# Mutating an antibody Fv against a Microbulbifer LprI family protein

The binder covered a mostly helical surface of its target, a lysozyme inhibitor LprI family protein from Microbulbifer. This surface spanned two helical stretches and the short loop between them, and it mixed charged, polar and hydrophobic side chains.

Target sequence: MKVLWWLVLLLTYSLVGIDYDWNKWQEQCNPEERTQLELNKCAHQQFLLSDSELNDTYKLILRSLRPEQQQQLRAEQGLWLKARDSKCRAQADDEAAGGSIWPMLYELCRASVTQHRTQELRDWKS

Starting antibody Fv: VH: EVKLEESGGGLVQPGGSMKLSCAASGFAFSPFFMDWVRQSPEKGLEWVAEIADKDFDYAIHYAESVKGRFTVSRDDSKSSVYLQMNSLRAEDTGIYYCSGANSYYWGQGTLVTVSA VL: QVVLTQSPGIMSASPGEKVTITCSASSSVDRMYWFQQKPGTSPKLWIYSTNTLASGVPARFRGSGSGTSYSLTISRMEAEDAATYYCQQYNVDYITFGGGTKLEIK

Predicted complex (target, then binder):
Amino acid sequence: MKVLWWLVLLLTYSLVGIDYDWNKWQEQCNPEERTQLELNKCAHQQFLLSDSELNDTYKLILRSLRPEQQQQLRAEQGLWLKARDSKCRAQADDEAAGGSIWPMLYELCRASVTQHRTQELRDWKS
Amino acid sequence: EVKLEESGGGLVQPGGSMKLSCAASGFAFSPFFMDWVRQSPEKGLEWVAEIADKDFDYAIHYAESVKGRFTVSRDDSKSSVYLQMNSLRAEDTGIYYCSGANSYYWGQGTLVTVSA
Amino acid sequence: QVVLTQSPGIMSASPGEKVTITCSASSSVDRMYWFQQKPGTSPKLWIYSTNTLASGVPARFRGSGSGTSYSLTISRMEAEDAATYYCQQYNVDYITFGGGTKLEIK
């Protein structure tokens, strides 16, 4: 199961990267002091902030490229977006089993993977 | 051959309205940002408006000098972008260019003259 | 918003002379773009992303700079290089141009 094995590795890598994001999570969302509903909303907000930074970065990198390179990056980004949401849904399903924590796990995964992609785009070279 | 072709310019009185059109051909129009840029002897090149593609939810940005008076739009099925200009002022006089793919493609421009 | 100031506004150069046009930004920018415009024509992208020549631009042109200070250099002036040159920066929600430098041949 090569795909599932890589998904586990990405989850583990996300958890390692989340150690740094987990500190921000604790600072910004204060999880010991909030209800699960409040945590789900806070996680969604963290994703929205990460997604906004990604889109800004993506726009600026596209503007630095020739038209044919823009087409290449757009194709790569489109595939990445589909993979992100699918991967994070599978991770949340595996960890939460349909519980009330599911939205928080989904959104934290999306935030973390999105932050990593933003850095990849900053380093993107044609 | 890439081609951007502006139309709709002309003479208009202050306070009047005018709509510019830009038709594109020779490249895949829909995945690119489109811009309007104007030029006058007094100000040189001045960016007017940007309209993004579908990947950016067709986000629109305007120069401060035209906010509230100008409206940019696009029709991907016609490979076209438009600029509706209202409450025109003498300062809006200039050559209006349509620009695509983040300024890689430019039209020849259409002259807008705002004068009594 | 970032203001771009070009210097000089007008200059003349003899054939073969080295030419340098500068663009100063009121705050730091990551990249600068340059356009060439000849009378009666639309602007053409000349140098993008600070230092990469657009297709068909002669190798005698160079772009350089970082932060608030950018330049366009012609190693040896040719008669065909006489034109107005504009610098430009992108931001996420706006674009600004420099005032232009008119380069004339002596």

Numbering runs sequentially along each chain shown, without an antibody numbering scheme. Every structure and outcome below came from computation, and none was measured in an experiment. Each design was built on, and compared with, the best one so far, called the working design.

## Design 1: heavy-chain F33I + A52L + D55L + Y104D

In the starting heavy chain, Phe33 lay against target Lys59, Ala52 had no stable contact, Asp55 formed a salt bridge with target Arg74, and Tyr104 covered target Leu65, Arg66 and Pro67.

With these mutations, the target was predicted to find the binder a much looser partner. No reliable pose emerged, so the loss could not be traced to one mutation. The starting Fv remained the working design.

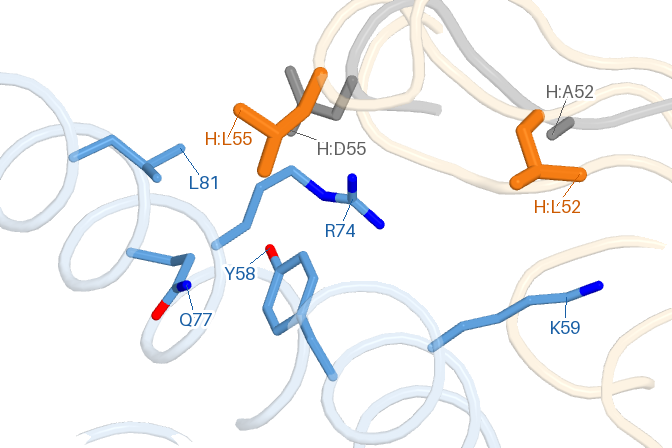
Heavy-chain D55L + A52L near target Tyr58, Lys59 and Arg74, with old side chains gray, new ones orange and target residues blue. Throughout, dashed lines are the polar contacts of just the one model drawn; the discussion ignores those that don't recur across predictions.

## Design 2: heavy-chain F33I + D55L + F56L + light-chain Y90F

Heavy-chain Phe33 and Asp55 again started on target Lys59 and Arg74, respectively. Heavy-chain Phe56 touched target Tyr58, Lys59 and Leu62, and light-chain Tyr90 rested on target Arg63.

The call was for binding to rise sharply, and this became the working design. Heavy-chain Leu55 traded the salt bridge for packing against target Tyr58, Arg74, Gln77 and Leu81, plausibly burying a partly hydrophobic patch that aspartate suited poorly. Heavy-chain Ile33 added target Leu62, heavy-chain Leu56 met target Asn55, Tyr58 and Lys59, and light-chain Phe90 added target Leu60 and Ser64. Heavy-chain Ala101 and Asn102 also gained hydrogen bonds.

No single mutation could be credited. Since F33I and D55L appeared in both designs, suspicion for the first result shifted toward A52L or Y104D.

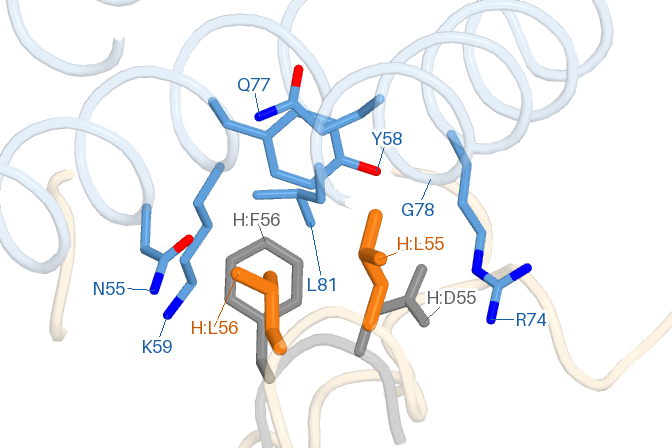
Heavy-chain F56L + D55L with target Asn55, Tyr58, Lys59, Arg74, Gln77 and Leu81.

## Design 3: heavy-chain F32W + Y104R

Heavy-chain Phe32 sat against target Pro67, Gln70 and Gln71, and heavy-chain Tyr104 against target Arg66 and Pro67.

Under these mutations, modelled affinity moved far downward, and neither was kept. Trp32 held no stable contact. Arg104 stayed on target Pro67 and hydrogen-bonded to the target Leu65 backbone, but left Arg66. Heavy-chain Leu55, Ala101 and Tyr105 lost contacts too. Tryptophan may have been too bulky, and arginine poorly placed beside another arginine.

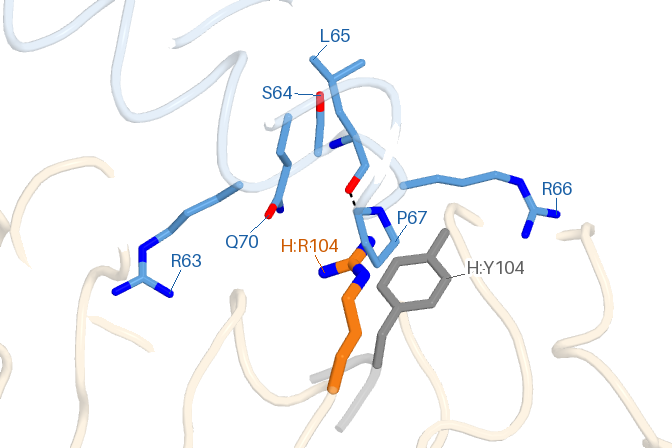
Heavy-chain Y104R with target Leu65, Arg66 and Pro67.

## Design 4: heavy-chain L56F + N102P + Y104P + light-chain F90W

Heavy-chain Leu56 touched target Asn55, Tyr58 and Lys59, heavy-chain Asn102 hydrogen-bonded to the target Arg63 backbone, and heavy-chain Tyr104 covered target Arg66 and Pro67. Light-chain Phe90 met target Leu60, Arg63 and Ser64.

Predicted affinity was greatly reduced, and the working design stood. The complex could not be placed with confidence. Two prolines may have distorted CDR-H3, though the larger aromatic rings could also have contributed.

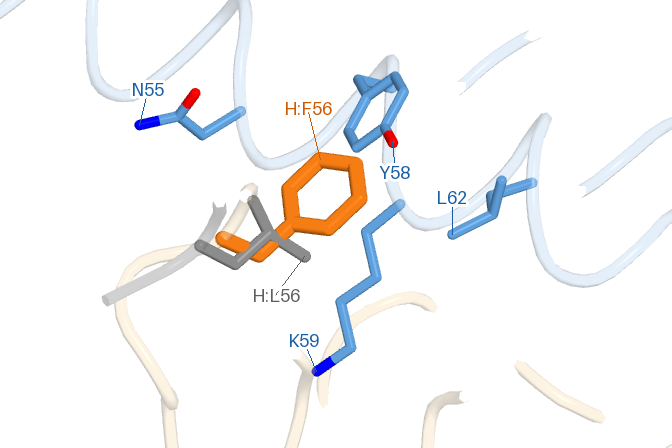
Heavy-chain L56F laid onto the earlier design's pose, with target Asn55, Tyr58, Lys59 and Leu62.

## Design 5: heavy-chain E50R + Y104R

Heavy-chain Glu50 formed salt bridges with target Lys59 and Arg63, while heavy-chain Tyr104 lay on target Arg66 and Pro67.

With this pair engineered in, the binder was expected to be a far looser partner, and both mutations were dropped. There was no dependable pose. Reversing a charge that faced two basic residues probably caused repulsion, but Y104R had already appeared in an unfavorable design.

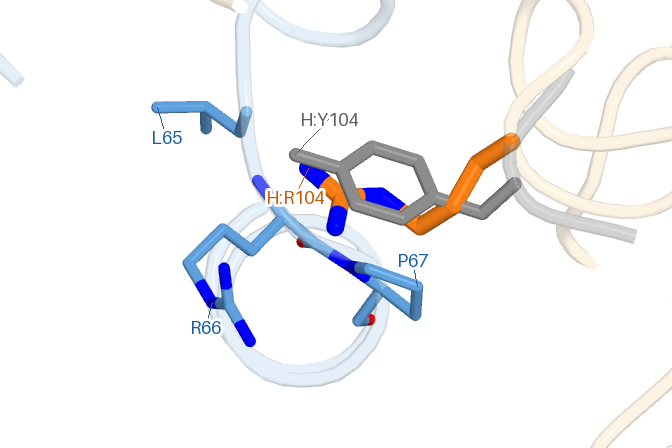
Heavy-chain Y104R laid onto the earlier design's pose, with target Leu65, Arg66 and Pro67.

## Design 6: heavy-chain N102Y + light-chain Y33N

Heavy-chain Asn102 leaned on target Arg63 and hydrogen-bonded to its backbone. Light-chain Tyr33 only grazed target Arg63 and Ser64.

Here the computed call was roughly flat binding, so the working design stayed. Heavy-chain Tyr102 packed against target Leu62 and Arg63 without the hydrogen bond, and light-chain Asn33 made no lasting contact. A salt bridge from heavy-chain Asp35 to target Arg63 disappeared, as did packing by light-chain Arg31 and Tyr48. The new ring may have offset these losses.

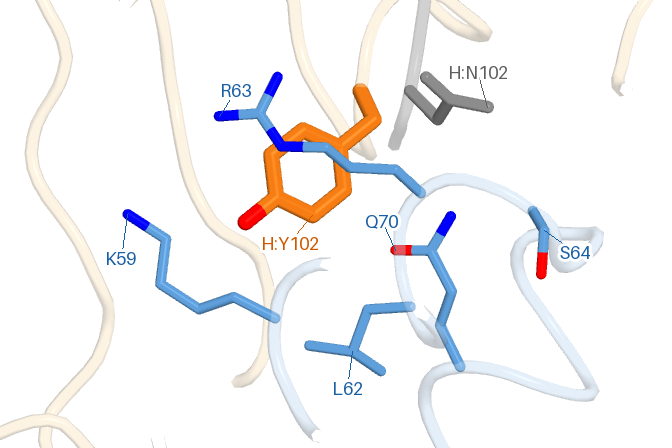
Heavy-chain N102Y with target Leu62, Arg63 and Gln70.

## Design 7: heavy-chain F32N + light-chain V92D

Heavy-chain Phe32 contacted target Pro67, Gln70 and Gln71. Light-chain Val92 touched target Asp56 and Leu60, and its backbone hydrogen-bonded to target Lys59.

Predicted affinity moved steeply downward, and the pair was discarded. No credible pose remained. Both mutations removed hydrophobic surface, and the new aspartate would probably have been repelled by target Asp56.

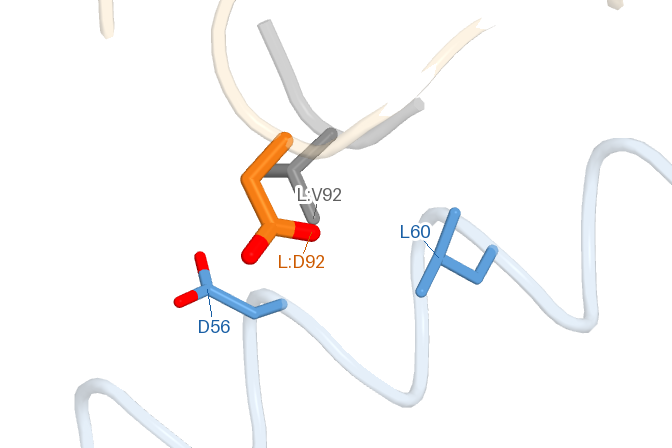
Light-chain V92D with target Asp56 and Leu60.

## Design 8: light-chain V92L + D93N

Light-chain Val92 again began against target Asp56 and Leu60, with its backbone bonded to target Lys59. Its neighbor Asp93 had no consistent contact.

Modelled affinity improved, and both mutations entered the working design. Leu92 extended its packing to target Lys59 and added a backbone hydrogen bond to target Arg63, while Asn93 hydrogen-bonded to target Lys59. Light-chain Tyr33 bonded to the target Arg63 backbone, and heavy-chain Asn102 switched its backbone partner to target Leu62, though the heavy-chain Asp35 salt bridge was lost. Leucine's longer reach and the removal of a negative charge near target Asp56 may both have helped.

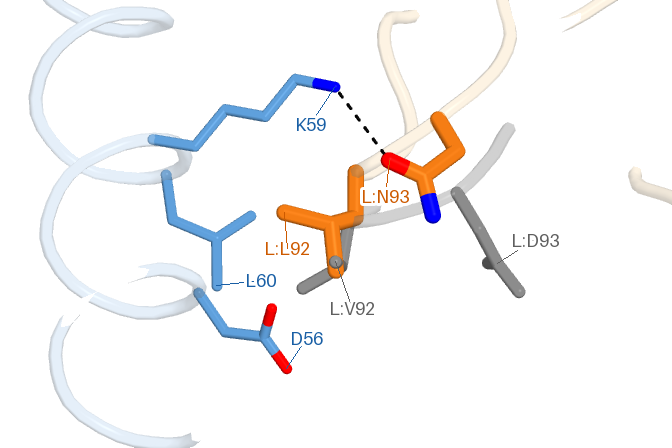
Light-chain V92L + D93N with target Asp56, Lys59 and Leu60.

## Design 9: heavy-chain L55I + N102V

Heavy-chain Leu55 lay among target Tyr58, Arg74, Gln77 and Leu81. Heavy-chain Asn102 hydrogen-bonded to target Arg63 and the Leu62 backbone.

The target was predicted to find this a much looser partner, and the working design was retained. Ile55 kept the same neighbors, and heavy-chain Asp53 gained a hydrogen bond to target Tyr58. Val102 still touched target Arg63 but made neither hydrogen bond. Perhaps valine, unlike the earlier tyrosine, was too small to compensate, although an effect of L55I could not be excluded.

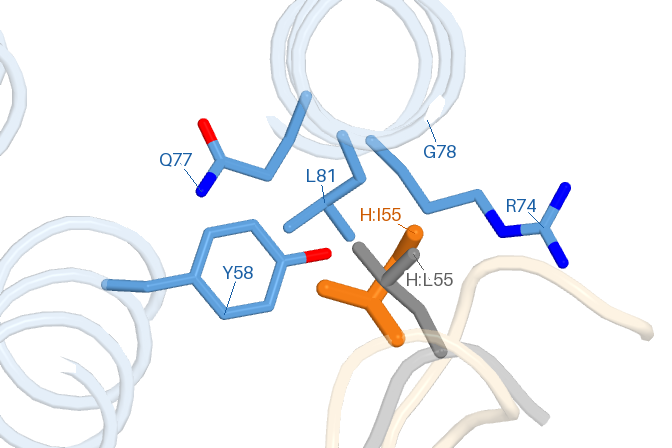
Heavy-chain L55I with target Tyr58, Arg74, Gln77 and Leu81.

## Design 10: heavy-chain P31V + L55M

Heavy-chain Pro31 touched target Gln71, and heavy-chain Leu55 occupied the patch formed by target Tyr58, Arg74, Gln77 and Leu81.

The prediction was for about level binding, and neither mutation was carried forward. Val31 added target Arg74, while Met55 exchanged target Leu81 for Gly78. Methionine seemed a workable hydrophobic substitute, unless opposing effects cancelled.

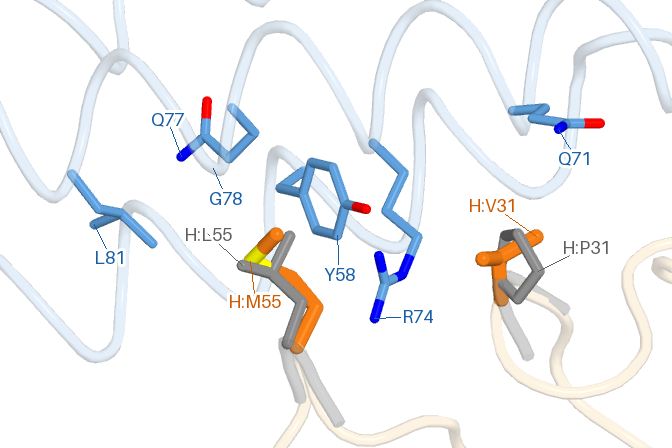
Heavy-chain L55M + P31V with target Tyr58, Gln71, Arg74, Gly78 and Leu81.

## Design 11: heavy-chain P31H + F32I + K54R + A101L

In the heavy chain, Pro31 met target Gln71, Phe32 met target Pro67 and Gln70, and Lys54 brushed target Arg74. Ala101 sat on target Pro67, with its backbone hydrogen-bonded to target Gln70.

Computed affinity moved far downward, and all four were set aside. His31 packed against target Arg74 and bonded to it through the backbone, but Ile32 and Arg54 had no stable contacts. Leu101 touched target Pro67 and Gln70 without the hydrogen bond. Losing the phenylalanine ring and crowding alanine's site were plausible causes.

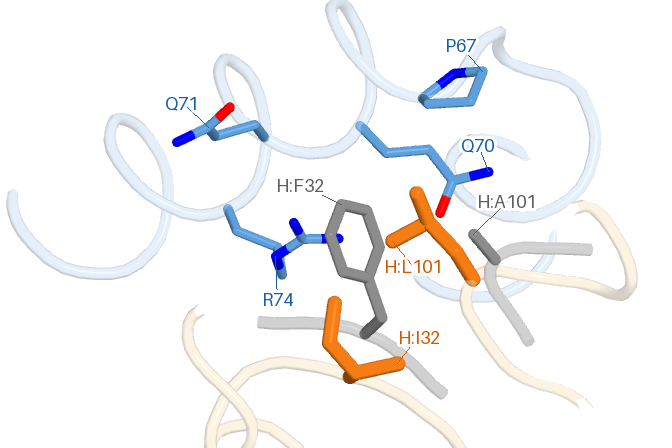
Heavy-chain A101L + F32I with target Pro67, Gln70, Gln71 and Arg74.

## Design 12: heavy-chain Y105R + light-chain Y48I

Heavy-chain Tyr105 rested on target Pro67. Light-chain Tyr48, a framework residue, packed against and hydrogen-bonded to target Arg66.

Predicted affinity was reduced, leaving the working design in place. Heavy-chain Arg105 still reached target Pro67, but light-chain Ile48 scarcely met target Arg66. Heavy-chain Ile33 and Asp35 gained contacts, while hydrogen bonds to the target Leu62 and Arg63 backbones vanished. Tyrosine's ring and hydroxyl probably suited this basic loop better than either replacement.

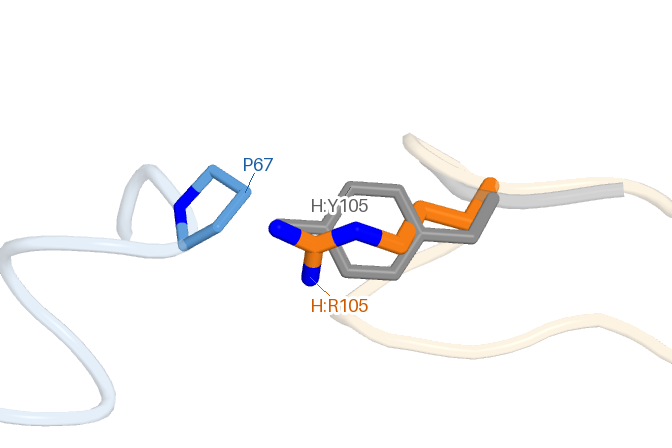
Heavy-chain Y105R with target Pro67.

## Design 13: heavy-chain D53M + A101K

Heavy-chain Asp53 formed a salt bridge with target Arg74. Heavy-chain Ala101 touched target Pro67 and bonded through its backbone to target Gln70.

This binder was expected to be a far looser partner and was not kept. Its pose was unresolved. Removing an acid and adding a long base likely suited the arginine-rich surface poorly.

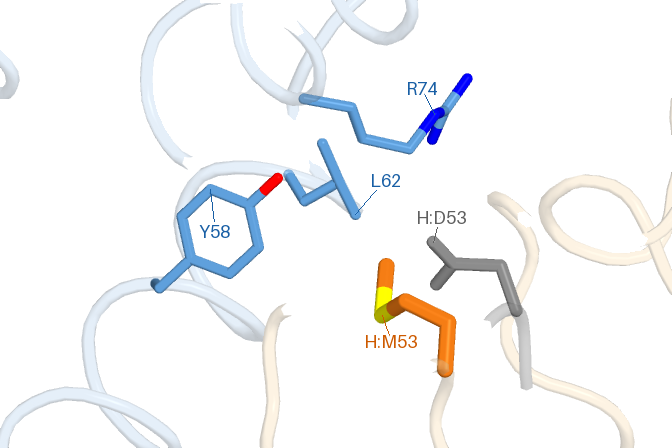
Heavy-chain D53M with target Tyr58, Leu62 and Arg74.

## Design 14: heavy-chain P31I + light-chain R31S

Heavy-chain Pro31 contacted target Gln71, and light-chain Arg31 just skimmed target Ser64.

The call was for binding to go up, and this became the working design. Heavy-chain Ile31 packed against target Gln71 and Arg74, while light-chain Ser31 had no persistent contact. Valine had reached the same target residues in a design with no predicted gain, so contacts alone did not explain the result. Isoleucine's extra bulk or the removal of a positive charge may have helped.

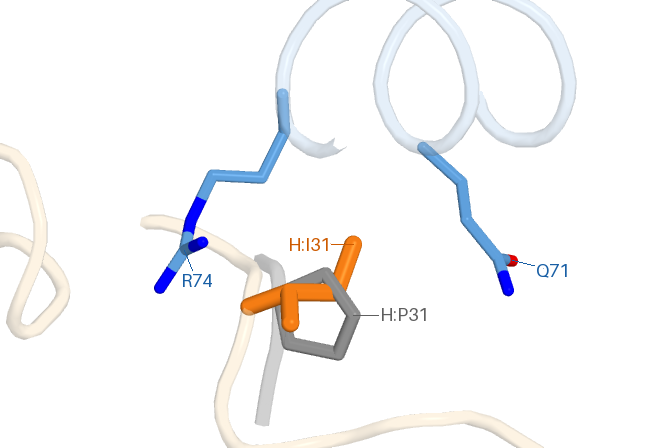
Heavy-chain P31I with target Gln71 and Arg74.

## Design 15: heavy-chain L55H + L56T

Heavy-chain Leu55 packed against target Tyr58, Arg74, Gln77 and Leu81, and heavy-chain Leu56 against target Asn55, Tyr58 and Lys59.

Modelled affinity moved sharply downward, and both leucines stayed. No trustworthy pose was found. The more polar replacements probably covered the surface around target Tyr58 less well.

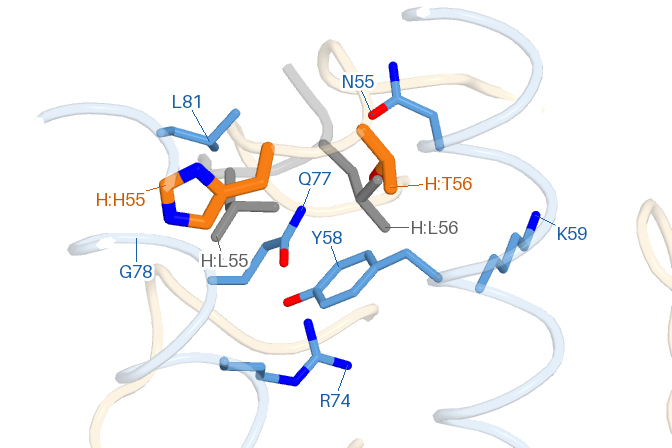
Heavy-chain L55H + L56T with target Asn55, Tyr58, Lys59, Arg74 and Leu81.

## Design 16: heavy-chain L55G + light-chain S49N

Heavy-chain Leu55 spanned target Tyr58, Arg74, Gln77 and Leu81, while light-chain Ser49 made only glancing contact with target Ser64.

Predicted affinity was greatly reduced, and the working design stood. Heavy-chain Gly55 kept just a faint contact with target Arg74. Light-chain Asn49 packed against target Ser64 and hydrogen-bonded to its backbone, apparently too little to repay the uncovered patch.

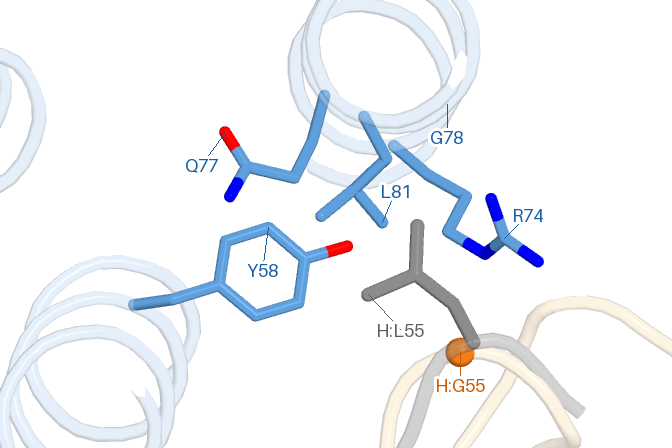
Heavy-chain L55G with target Tyr58, Arg74, Gln77 and Leu81.

## The final design

Design 14 was the best overall, with a confidently modelled interface and much stronger predicted binding than the start. It carried heavy-chain P31I + F33I + D55L + F56L and light-chain R31S + Y90F + V92L + D93N.

Final sequence: VH: EVKLEESGGGLVQPGGSMKLSCAASGFAFSIFIMDWVRQSPEKGLEWVAEIADKLLDYAIHYAESVKGRFTVSRDDSKSSVYLQMNSLRAEDTGIYYCSGANSYYWGQGTLVTVSA VL: QVVLTQSPGIMSASPGEKVTITCSASSSVDSMYWFQQKPGTSPKLWIYSTNTLASGVPARFRGSGSGTSYSLTISRMEAEDAATYYCQQFNLNYITFGGGTKLEIK

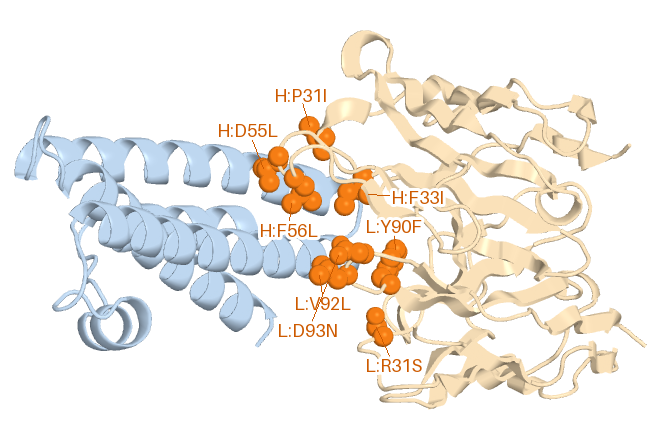
The whole final complex, with the target pale blue, the binder pale orange and side chains that differ from the start as orange spheres.

## What this target wants from a binder

Mutations always came in groups, so each preference is an inference. The predictions favored leucine at heavy-chain 55 over target Tyr58, Arg74, Gln77 and Leu81, with methionine apparently tolerated. They also favored aliphatic side chains at heavy-chain 31, 33 and 56, phenylalanine at light-chain 90, and leucine and asparagine at light-chain 92 and 93, around target Lys59.

The best models kept heavy-chain Glu50 against target Lys59 and Arg63, and heavy-chain Asp53 against target Arg74. Heavy-chain Phe32, Tyr104 and Tyr105 and light-chain Tyr48 supplied rings around target Arg66 and Pro67. A small heavy-chain Ala101 and a hydrogen-bonding Asn102 sat between them and target Arg63, although tyrosine at 102 seemed acceptable.

The predictions argued against adding positive charge to this basic surface, placing an acid beside target Asp56, introducing prolines into CDR-H3, replacing heavy-chain Phe32 or Tyr104, and putting tiny or polar residues at heavy-chain 55.